The target is a STAS/SEC14 domain-containing protein from the bacterial order Hyphomicrobiales, and the sequence used may be just one domain of it. Its site is mostly helical, mixing aromatic and aliphatic side chains with charged ones. The binder is a 122-residue nanobody (VHH).

Target sequence: MIEILPESVGDTVVVRASGVLTDADYKNTLIPALDAVLARHRKLNVLVLLDDPLGFEPAAMWDDARYGLKHRADIGRMAVVGGPGWIDWATRLWGLMSPGEFRAFPADQAGAARCWIASGEAAG

Starting nanobody: QVQLVETGGGLVQAGGSLRLSCAASGNVSSIFAMGWYRQAPGKQRELVAAIYLFGITAYADSVQGRFTISRDNAKNAVYLQMNSLTPEDTAVYFCNALVPYGDLDEDDYDYWGQGTQVTVSS

Modelled complex:
């Protein structure tokens, strides 16, 4: 399940993802929210809050990769909070392929992630 | 650019096996992911299997346990081993590659092969 949170303002999308991420969640909820920001802004910032062990439908994972590559020049900052251990190195991989900044944060550090997304003057 | 050439399709009896190959050429040093889609008559194209950098794989539920995707980095090739085939696996199979190549604002990141027909007879 994907929820776009109300703190999504301006050029920033804040997303809570829980349970299994389906291709429908990606196509019907996440992509439209991201596209709406890019229609009004040159850059997109994304904060992803992972809540509970998360799985992916194979098509969702593929479509996420396609969208990310299509818009890799449009990402300013992306933070991923929580999730399984492989999320950490997946975000580092995206950093190698995009000029944007990508960071993974432990589940208990959502505040630091929000600060980092906002201005890069995060408390740590 | 990247060019993809599929081989290995054909006619096979139900219960049989086929191995599809997709060879990538051109600017292949940066391929992020490769995968196989299929399209049966009257149906939408669907992802069958994918392999990402570092060997992470994903499979559609309908082929889980029967199909195996693998990658040969030395040959820049991806393979789909299809076992226990049924007539419902009959489709055109397409190789797809995601390549973060070159310019950041172009659509040349998503490459498709021409497709190879797989027909499973009962």
């Amino acid at each position: 399940m994907i929820e776009i949170l109300p703190e999504s303002v301006g050029d920033t999308v804040v997303v809570r993802a829980s349970g299994v991420l389906t291709d429908a969640d990606y196509k019907n909820t996440l992509i439209p929210a991201l596209d709406a920001v890019l229609a009004r802004h040159r850059k997109l910032n994304v904060l992803v809050l992972l809540d509970d062990p998360l799985g992916f439908e194979p098509a969702a994972m593929w479509d996420d990769a396609r969208y990310g590559l299509k818009h890799r020049a449009d990402i300013g900052r992306m933070a991923v909070v929580g999730g399984p251990g492989w999320i950490d190195w997946a975000t580092r991989l995206w950093g190698l392929m995009s000029p944007g900044e990508f960071r993974a944060f432990p589940a208990d550090q959502a505040g630091a992630a929000r600060c980092w997304i906002a201005s890069g003057e995060a408390a740590g | 650019q990247v060019q993809l050439v599929e081989t290995g399709g054909g006619l096979v009896q139900a219960g049989g096996s086929l191995r599809l190959s997709c060879a990538a050429s051109g600017n292949v040093s940066s391929i992020f992911a490769m995968g196989w889609y299929r399209q049966a008559p009257g149906k939408q194209r669907e992802l069958v299997a994918a392999i990402y950098l570092f060997g992470i794989t994903a499979y559609a539920d309908s082929v889980q346990g029967r199909f195996t995707i693998s990658r040969d980095n030395a040959k820049n090739a991806v393979y789909l081993q299809m076992n226990s085939l049924t007539p419902e696996d009959t489709a055109v199979y397409f190789c797809n590659a995601l390549v973060p190549y070159g310019d950041l604002d172009e659509d040349d990141y998503d490459y498709w092969g021409q497709g190879t027909q797989v027909t499973v007879s009962s």

All structures and binding effects here are predicted by computation, with no input from experiment. Numbering runs sequentially along each chain and follows no antibody scheme. Substitutions are always in the binder, and each variant is made from and compared with the template, the best design so far.

## Variant 1

In Ala33Gly + Leu104Pro, the CDR1 alanine being replaced rests against target Trp62, and the CDR3 leucine against target Arg72, Ala73 and Pro99. The variant underperforms in silico.

Both new residues only graze the target. Binder Pro100 leaves target Leu69 and takes over from binder Tyr101 a backbone hydrogen bond to target Arg72, while binder Tyr37 gains a bond to target Arg66. Looser packing may explain the decline.

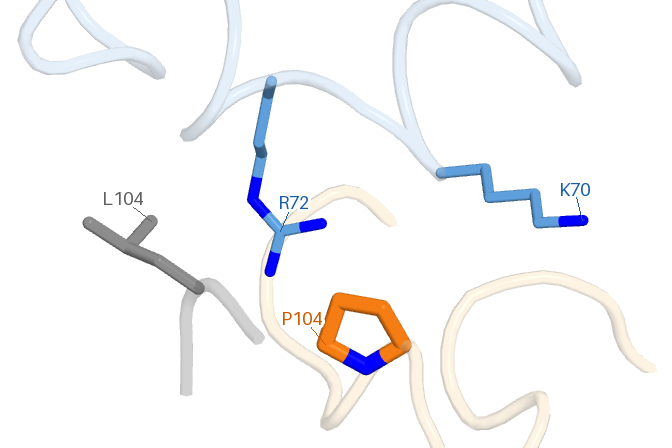
Leu104Pro near target Lys70 and Arg72, with the old binder laid onto the new pose, the old side chain gray, the new one orange and target residues blue. These views use one predicted model apiece and draw its polar contacts as dashes; the description keeps to bonds found in a majority of the models.

## Variant 2

Ala58Asp + Val99Ile + Leu104Pro changes a CDR2 alanine lying on target Pro58, a valine brushing target Leu69, and the same CDR3 leucine. The combination is predicted to be tolerated, but the template stays.

Asp58 keeps the alanine's contact, Ile99 has no steady partner, and Pro104 now packs against target Arg72 and Ala73. Proline at 104 is evidently not always costly.

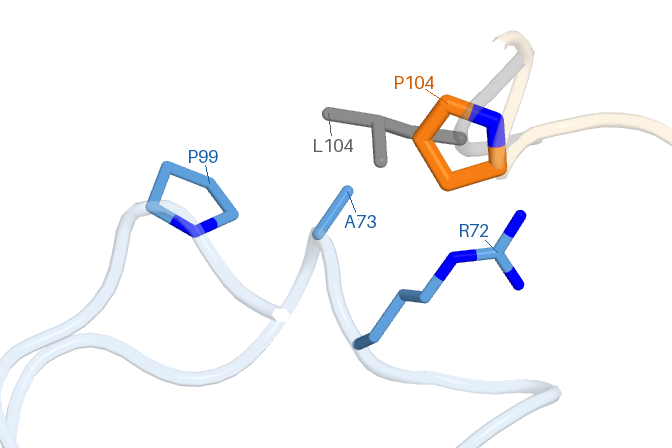
Leu104Pro beside target Arg72, Ala73 and Pro99.

## Variant 3

Next is Ala50Pro + Tyr59Lys + Leu98Ala. Binder Ala50 sits against target Trp62, Tyr59 skims target Pro58, and Leu98 nestles among target Trp62, Ala65, Arg66 and Leu69. The set is predicted to be severely damaging.

No reliable pose emerges. Shortening the leucine could leave a central cavity, and proline, lacking an amide hydrogen, could disturb the strand at 50.

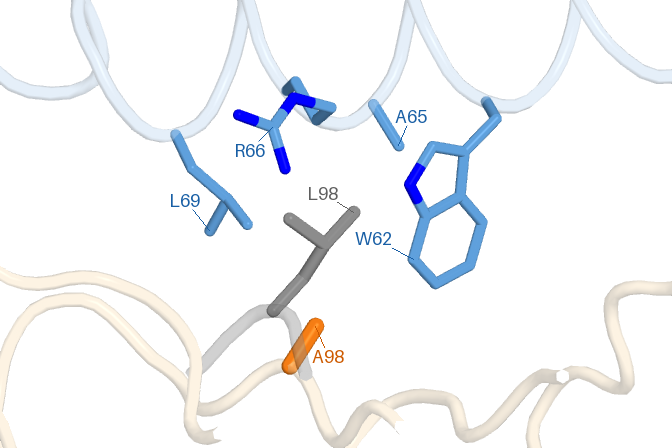
Leu98Ala with target Trp62, Ala65, Arg66 and Leu69.

## Variant 4

Val99Ile + Pro100Met + Gly102Glu lies wholly in CDR3. Binder Pro100 packs against target Leu69, while Val99 and Gly102 lightly touch target Leu69 and Arg72, respectively. This variant comes out ahead in the prediction and becomes the template.

Ile99 and Glu102 remain peripheral, but Met100 spans target Leu69, Arg72 and Met97. Its flexible, nonpolar chain plausibly covers surface that proline cannot reach, though the substitutions are not tested separately.

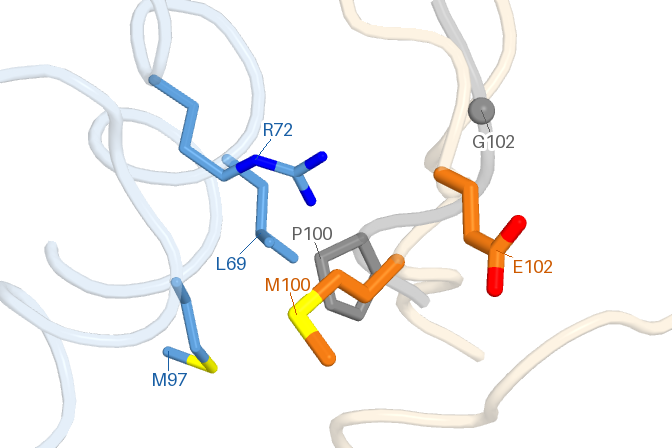
Pro100Met and Gly102Glu near target Leu69, Arg72 and Met97.

## Variant 5

Leu98Ile + Tyr101Asp + Tyr109Asn alters the central leucine, a tyrosine whose backbone bonds to target Arg72, and another that leans on target Lys70. The result is a poorer predicted binder.

Ile98 retains target Trp62 and Arg66 but loses Ala65 and Leu69, perhaps because it branches closer to the backbone. Asp101 has no lasting contact, Asn109 only faint ones, and binder Leu104 slips off target Pro99.

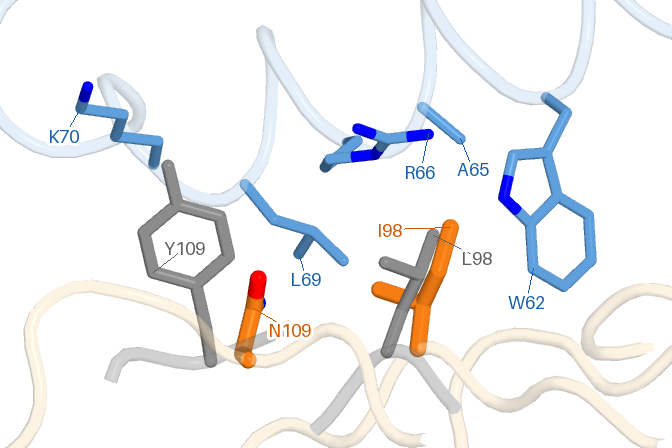
Leu98Ile and Tyr109Asn with target Trp62, Ala65, Arg66, Leu69 and Lys70.

## Variant 6

Tyr52Ile + Leu104Ile + Asp110Trp reaches across the site. Binder Tyr52 packs against target Met61 and Trp62 and hydrogen-bonds to the latter's backbone, Leu104 covers target Arg72, Ala73 and Pro99, and Asp110 forms a salt bridge with target Arg66. The variant falls far behind in the prediction.

Its placement is uncertain. Isoleucine has no hydroxyl and tryptophan no charge, so the loss of polar anchors is a reasonable suspect.

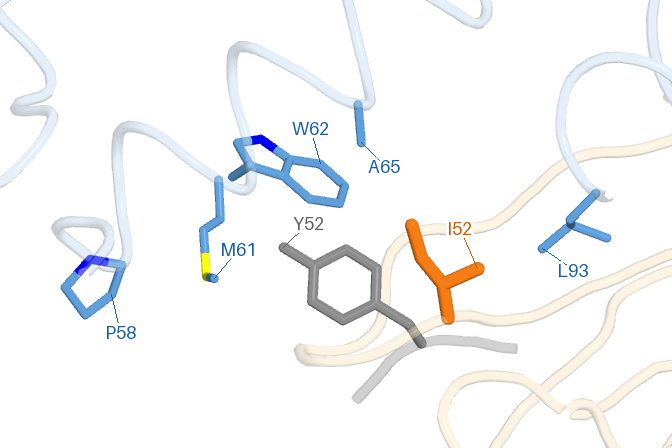
Tyr52Ile with target Pro58, Met61, Trp62, Ala65 and Leu93.

## Variant 7

With Ala33Asn + Met100Arg + Tyr109Phe, the outgoing residues are the alanine on target Trp62, the methionine across target Leu69, Arg72 and Met97, and the tyrosine on target Lys70. In silico, it underperforms by a wide margin.

Asn33 still meets target Trp62, and Phe109 packs against target Arg66, Leu69 and Lys70. Arg100 bonds to the backbone of target Leu96 but leaves Arg72, possibly through charge repulsion. Binder Phe32 loses target Ala65 and Trp94, and binder Phe54 trades target Trp89 for Leu96. New contacts apparently need not mean a better fit.

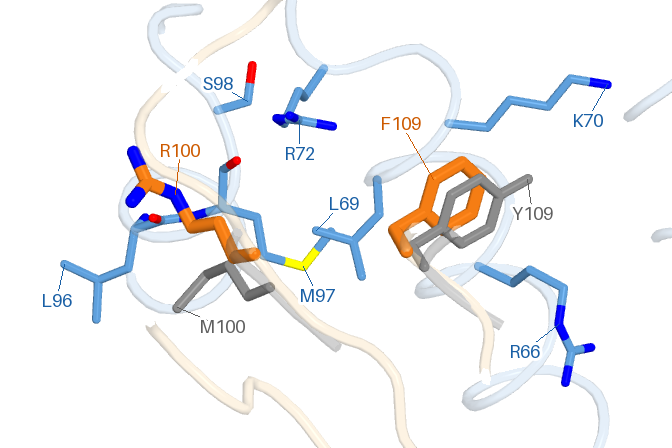
Met100Arg and Tyr109Phe with target Arg66, Leu69, Lys70, Arg72, Leu96 and Met97.

## Variant 8

Ala33Leu + Phe54Glu + Tyr109Gln revisits the neighbors of target Trp62 and Lys70, and replaces a CDR2 ring lying on target Trp89 and Leu93. It is a much poorer predicted binder.

The complex cannot be modelled with confidence. Leucine may crowd target Trp62, and glutamate would bring a charge to a nonpolar patch.

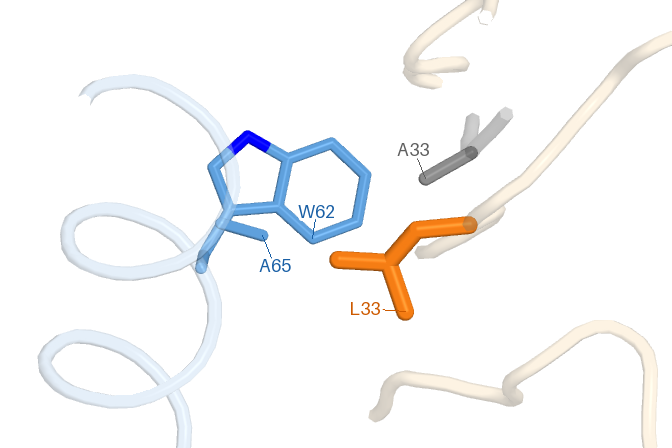
Ala33Leu beside target Trp62 and Ala65.

## Variant 9

Tyr52Phe + Leu98Val + Tyr109Leu changes the tyrosine bonded to the backbone of target Trp62, the leucine packed against that tryptophan, and the tyrosine at target Lys70. These substitutions are predicted to be highly damaging.

No dependable pose results. Phenylalanine lacks the hydroxyl and valine is shorter than leucine, so even conservative changes may together loosen the hold on target Trp62.

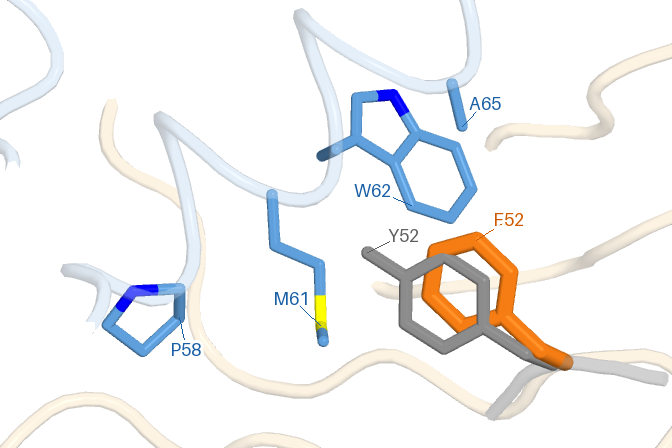
Tyr52Phe near target Pro58, Met61, Trp62 and Ala65, with the variant laid onto the earlier design's pose.

## Variant 10

In Phe54Tyr + Tyr59Phe + Leu98Met, the original residues contact target Trp89 and Leu93, the edge of target Pro58, and the surface between target Trp62 and Leu69, respectively. The prediction is about level, leaving the template unchanged.

Met98 keeps all the leucine's partners, suggesting that methionine has the reach that alanine, valine and isoleucine lack here. Tyr54 holds only target Leu93, Phe59 stays marginal, and binder Phe32 loses target Ala65.

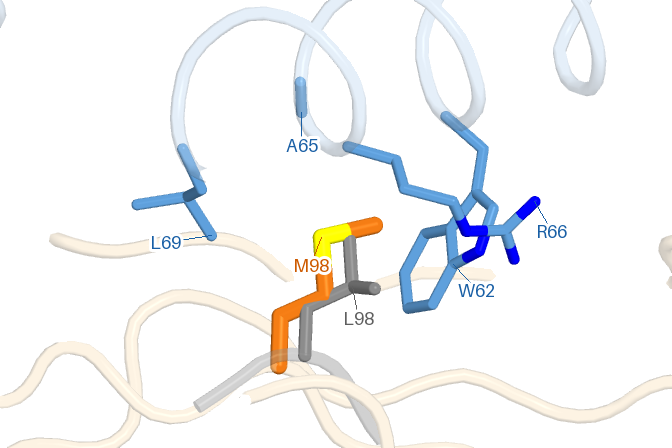
Leu98Met among target Trp62, Ala65, Arg66 and Leu69.

## Variant 11

Gly35Asp + Tyr52Trp + Phe54Leu replaces a glycine just touching target Trp62, the tyrosine on target Met61 and Trp62, and the ring on target Trp89 and Leu93. This design comes out far behind in the prediction.

With no trustworthy pose, the cause is open. Aspartate might bury a charge beside target Trp62, and tryptophan might be too bulky to reproduce the tyrosine's hydrogen bond.

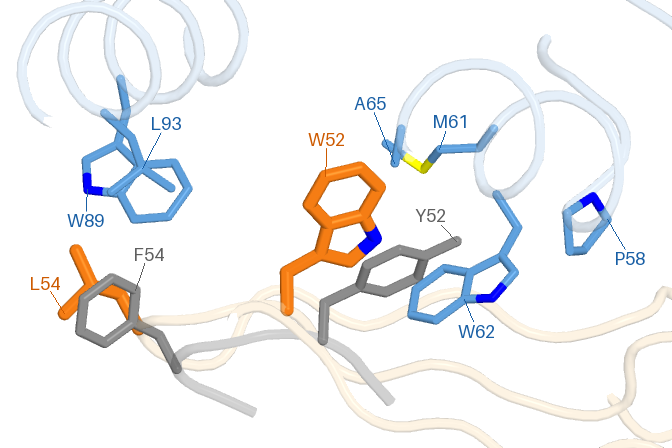
Tyr52Trp and Phe54Leu with target Met61, Trp62, Trp89 and Leu93.

## Variant 12

Phe32Val + Phe54Val + Tyr59Lys removes the rings that cover target Ala65, Leu69, Trp94 and Met97, lie on target Trp89 and Leu93, and skim target Pro58, respectively. The changes are predicted to be tolerated and are not carried forward.

Val32 keeps only target Met97 and Val54 only Leu93. Binder Ile56 picks up target Met61, while binder Leu104 loses target Pro99. The contacts do not explain why so much lost packing costs so little.

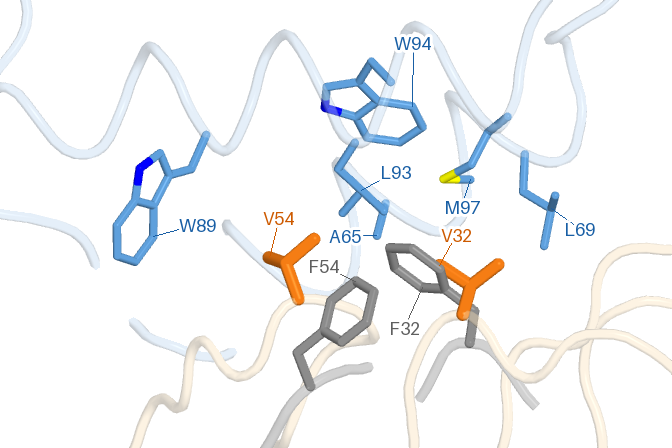
Phe32Val and Phe54Val with target Ala65, Leu69, Trp89, Leu93, Trp94 and Met97.

## Variant 13

Ala33Ser + Tyr59Leu + Glu102Ile involves the alanine against target Trp62 and residues at the fringes of target Pro58 and Arg72. The variant underperforms badly in silico.

Its pose is unresolved, and the modest original contacts offer little explanation. Serine, like asparagine and leucine, enlarges position 33, where space may be tight.

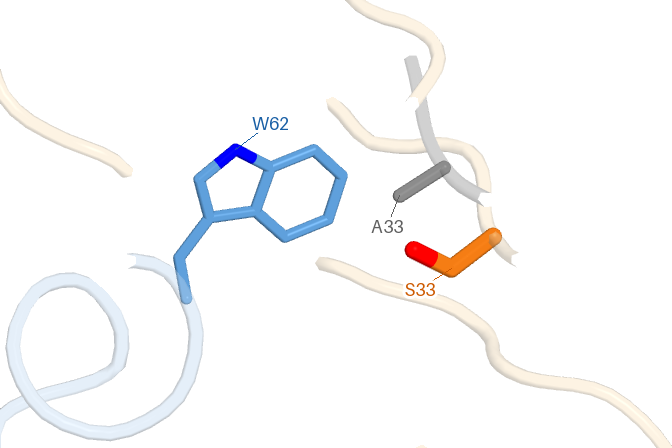
Ala33Ser next to target Trp62.

## Variant 14

Ala33Gly + Ala58Asp changes the alanines resting on target Trp62 and Pro58. The pair is predicted to be advantageous and gives the new template.

Gly33 makes only slight contact with target Trp62, and Asp58 still packs against target Pro58, so contacts do not account for the gain. Glycine may leave the tryptophan more room. Both substitutions appear earlier alongside Leu104Pro without a benefit, which suggests that context matters.

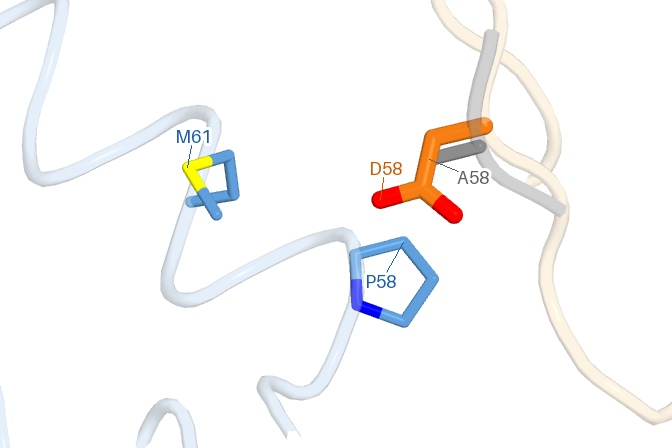
Ala58Asp beside target Pro58 and Met61.

## Variant 15

Phe54Gly + Asp58Ser + Glu102Asp shortens side chains that lie on target Trp89 and Leu93, sit against target Pro58, and graze target Arg72, respectively. The prediction puts it behind the template.

Ser58 and Asp102 keep their predecessors' contacts, but Gly54 has no steady one. Since tyrosine and valine occur at 54 in tolerated variants, some nonpolar cover for target Leu93 probably helps.

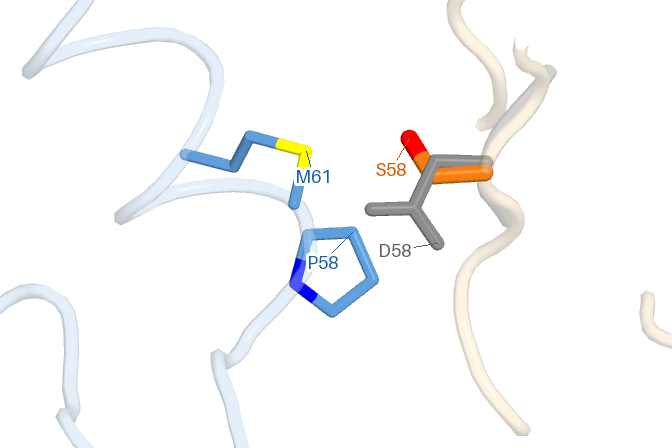
Asp58Ser near target Pro58 and Met61.

## Variant 16

Leu53Asp + Tyr59Trp alters CDR2 residues with only glancing contacts, the leucine with target Leu93 and Met97 and the tyrosine with target Pro58. A poorer predicted binder results.

Trp59 is as marginal as the tyrosine, and Asp53 makes no consistent contact. A carboxylate may be unwelcome so near a hydrophobic surface.

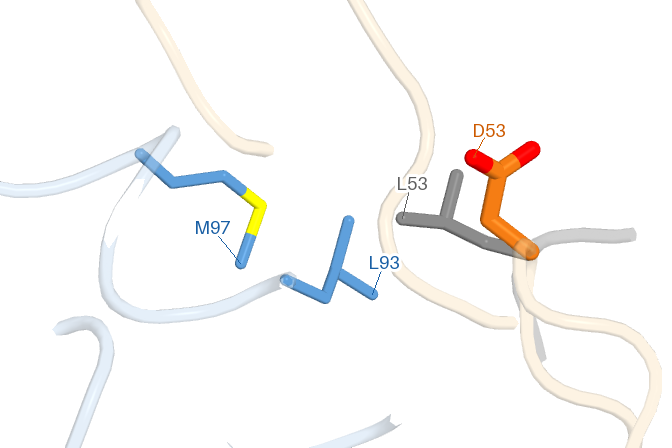
Leu53Asp near target Leu93 and Met97.

## Variant 17

Phe32Trp + Leu98Pro changes the ring over target Ala65, Leu69, Trp94 and Met97 and the leucine among target Trp62, Ala65, Arg66 and Leu69. The pair is predicted to be very damaging.

No convincing arrangement is found. Proline probably cannot fill the leucine's space and may bend CDR3, while tryptophan could overfill the adjoining surface.

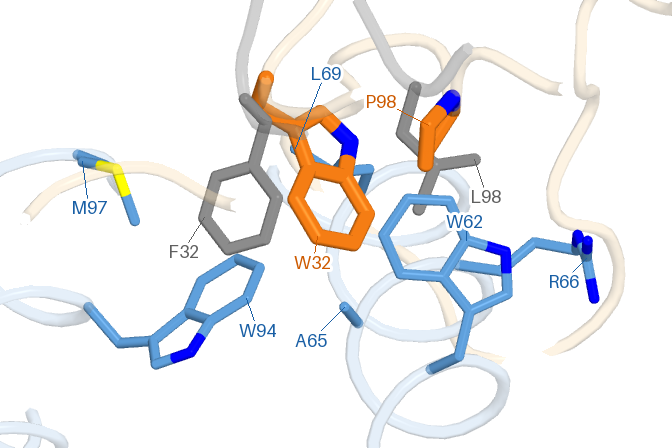
Phe32Trp and Leu98Pro with target Trp62, Ala65, Arg66, Leu69, Trp94 and Met97, the variant laid onto the earlier design's pose.

## What the target asks of a binder

The best design is variant 14, carrying Ala33Gly + Ala58Asp + Val99Ile + Pro100Met + Gly102Glu. It far outperforms the starting nanobody in silico, although its modelled interface is only moderately confident.

Final nanobody: QVQLVETGGGLVQAGGSLRLSCAASGNVSSIFGMGWYRQAPGKQRELVAAIYLFGITDYADSVQGRFTISRDNAKNAVYLQMNSLTPEDTAVYFCNALIMYEDLDEDDYDYWGQGTQVTVSS

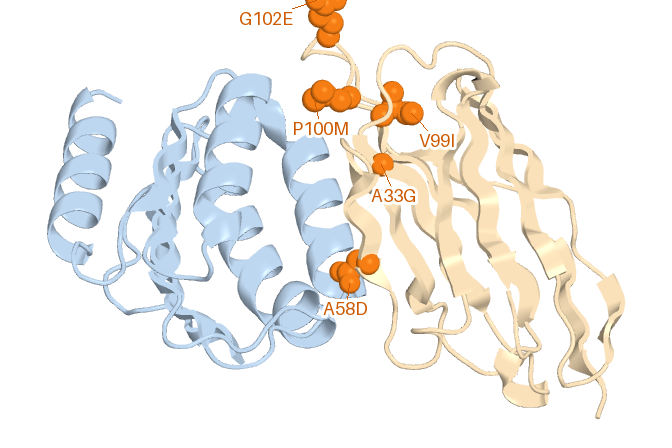
The whole final complex, with the target pale blue, the binder pale orange and side chains that differ from the start as orange spheres.

The predictions favor a close enclosure of target Trp62 by binder Tyr37, Leu47, Ala50, Tyr52, Asn96 and Leu98. They favor tyrosine at 52 for packing and hydrogen bonding, leucine or methionine at 98, and very small residues at 33 and 35. Target Arg66 takes polar partners, with hydrogen bonds from binder Tyr37 and Asn96 and a salt bridge from Asp110.

Farther out, the favored design uses binder Met100 to cover target Leu69, Arg72 and Met97, supported by the Tyr101 backbone, Leu104 and Tyr109. Binder positions 32 and 54 suit nonpolar side chains, which need not be aromatic, and aspartate fits at 58.

The predictions argue against short or beta-branched residues at binder position 98, anything larger than alanine at 33, replacing Tyr52, arginine at 100, and acidic groups at 35, 53 or 54. Each preference is an inference from substitutions made in combination.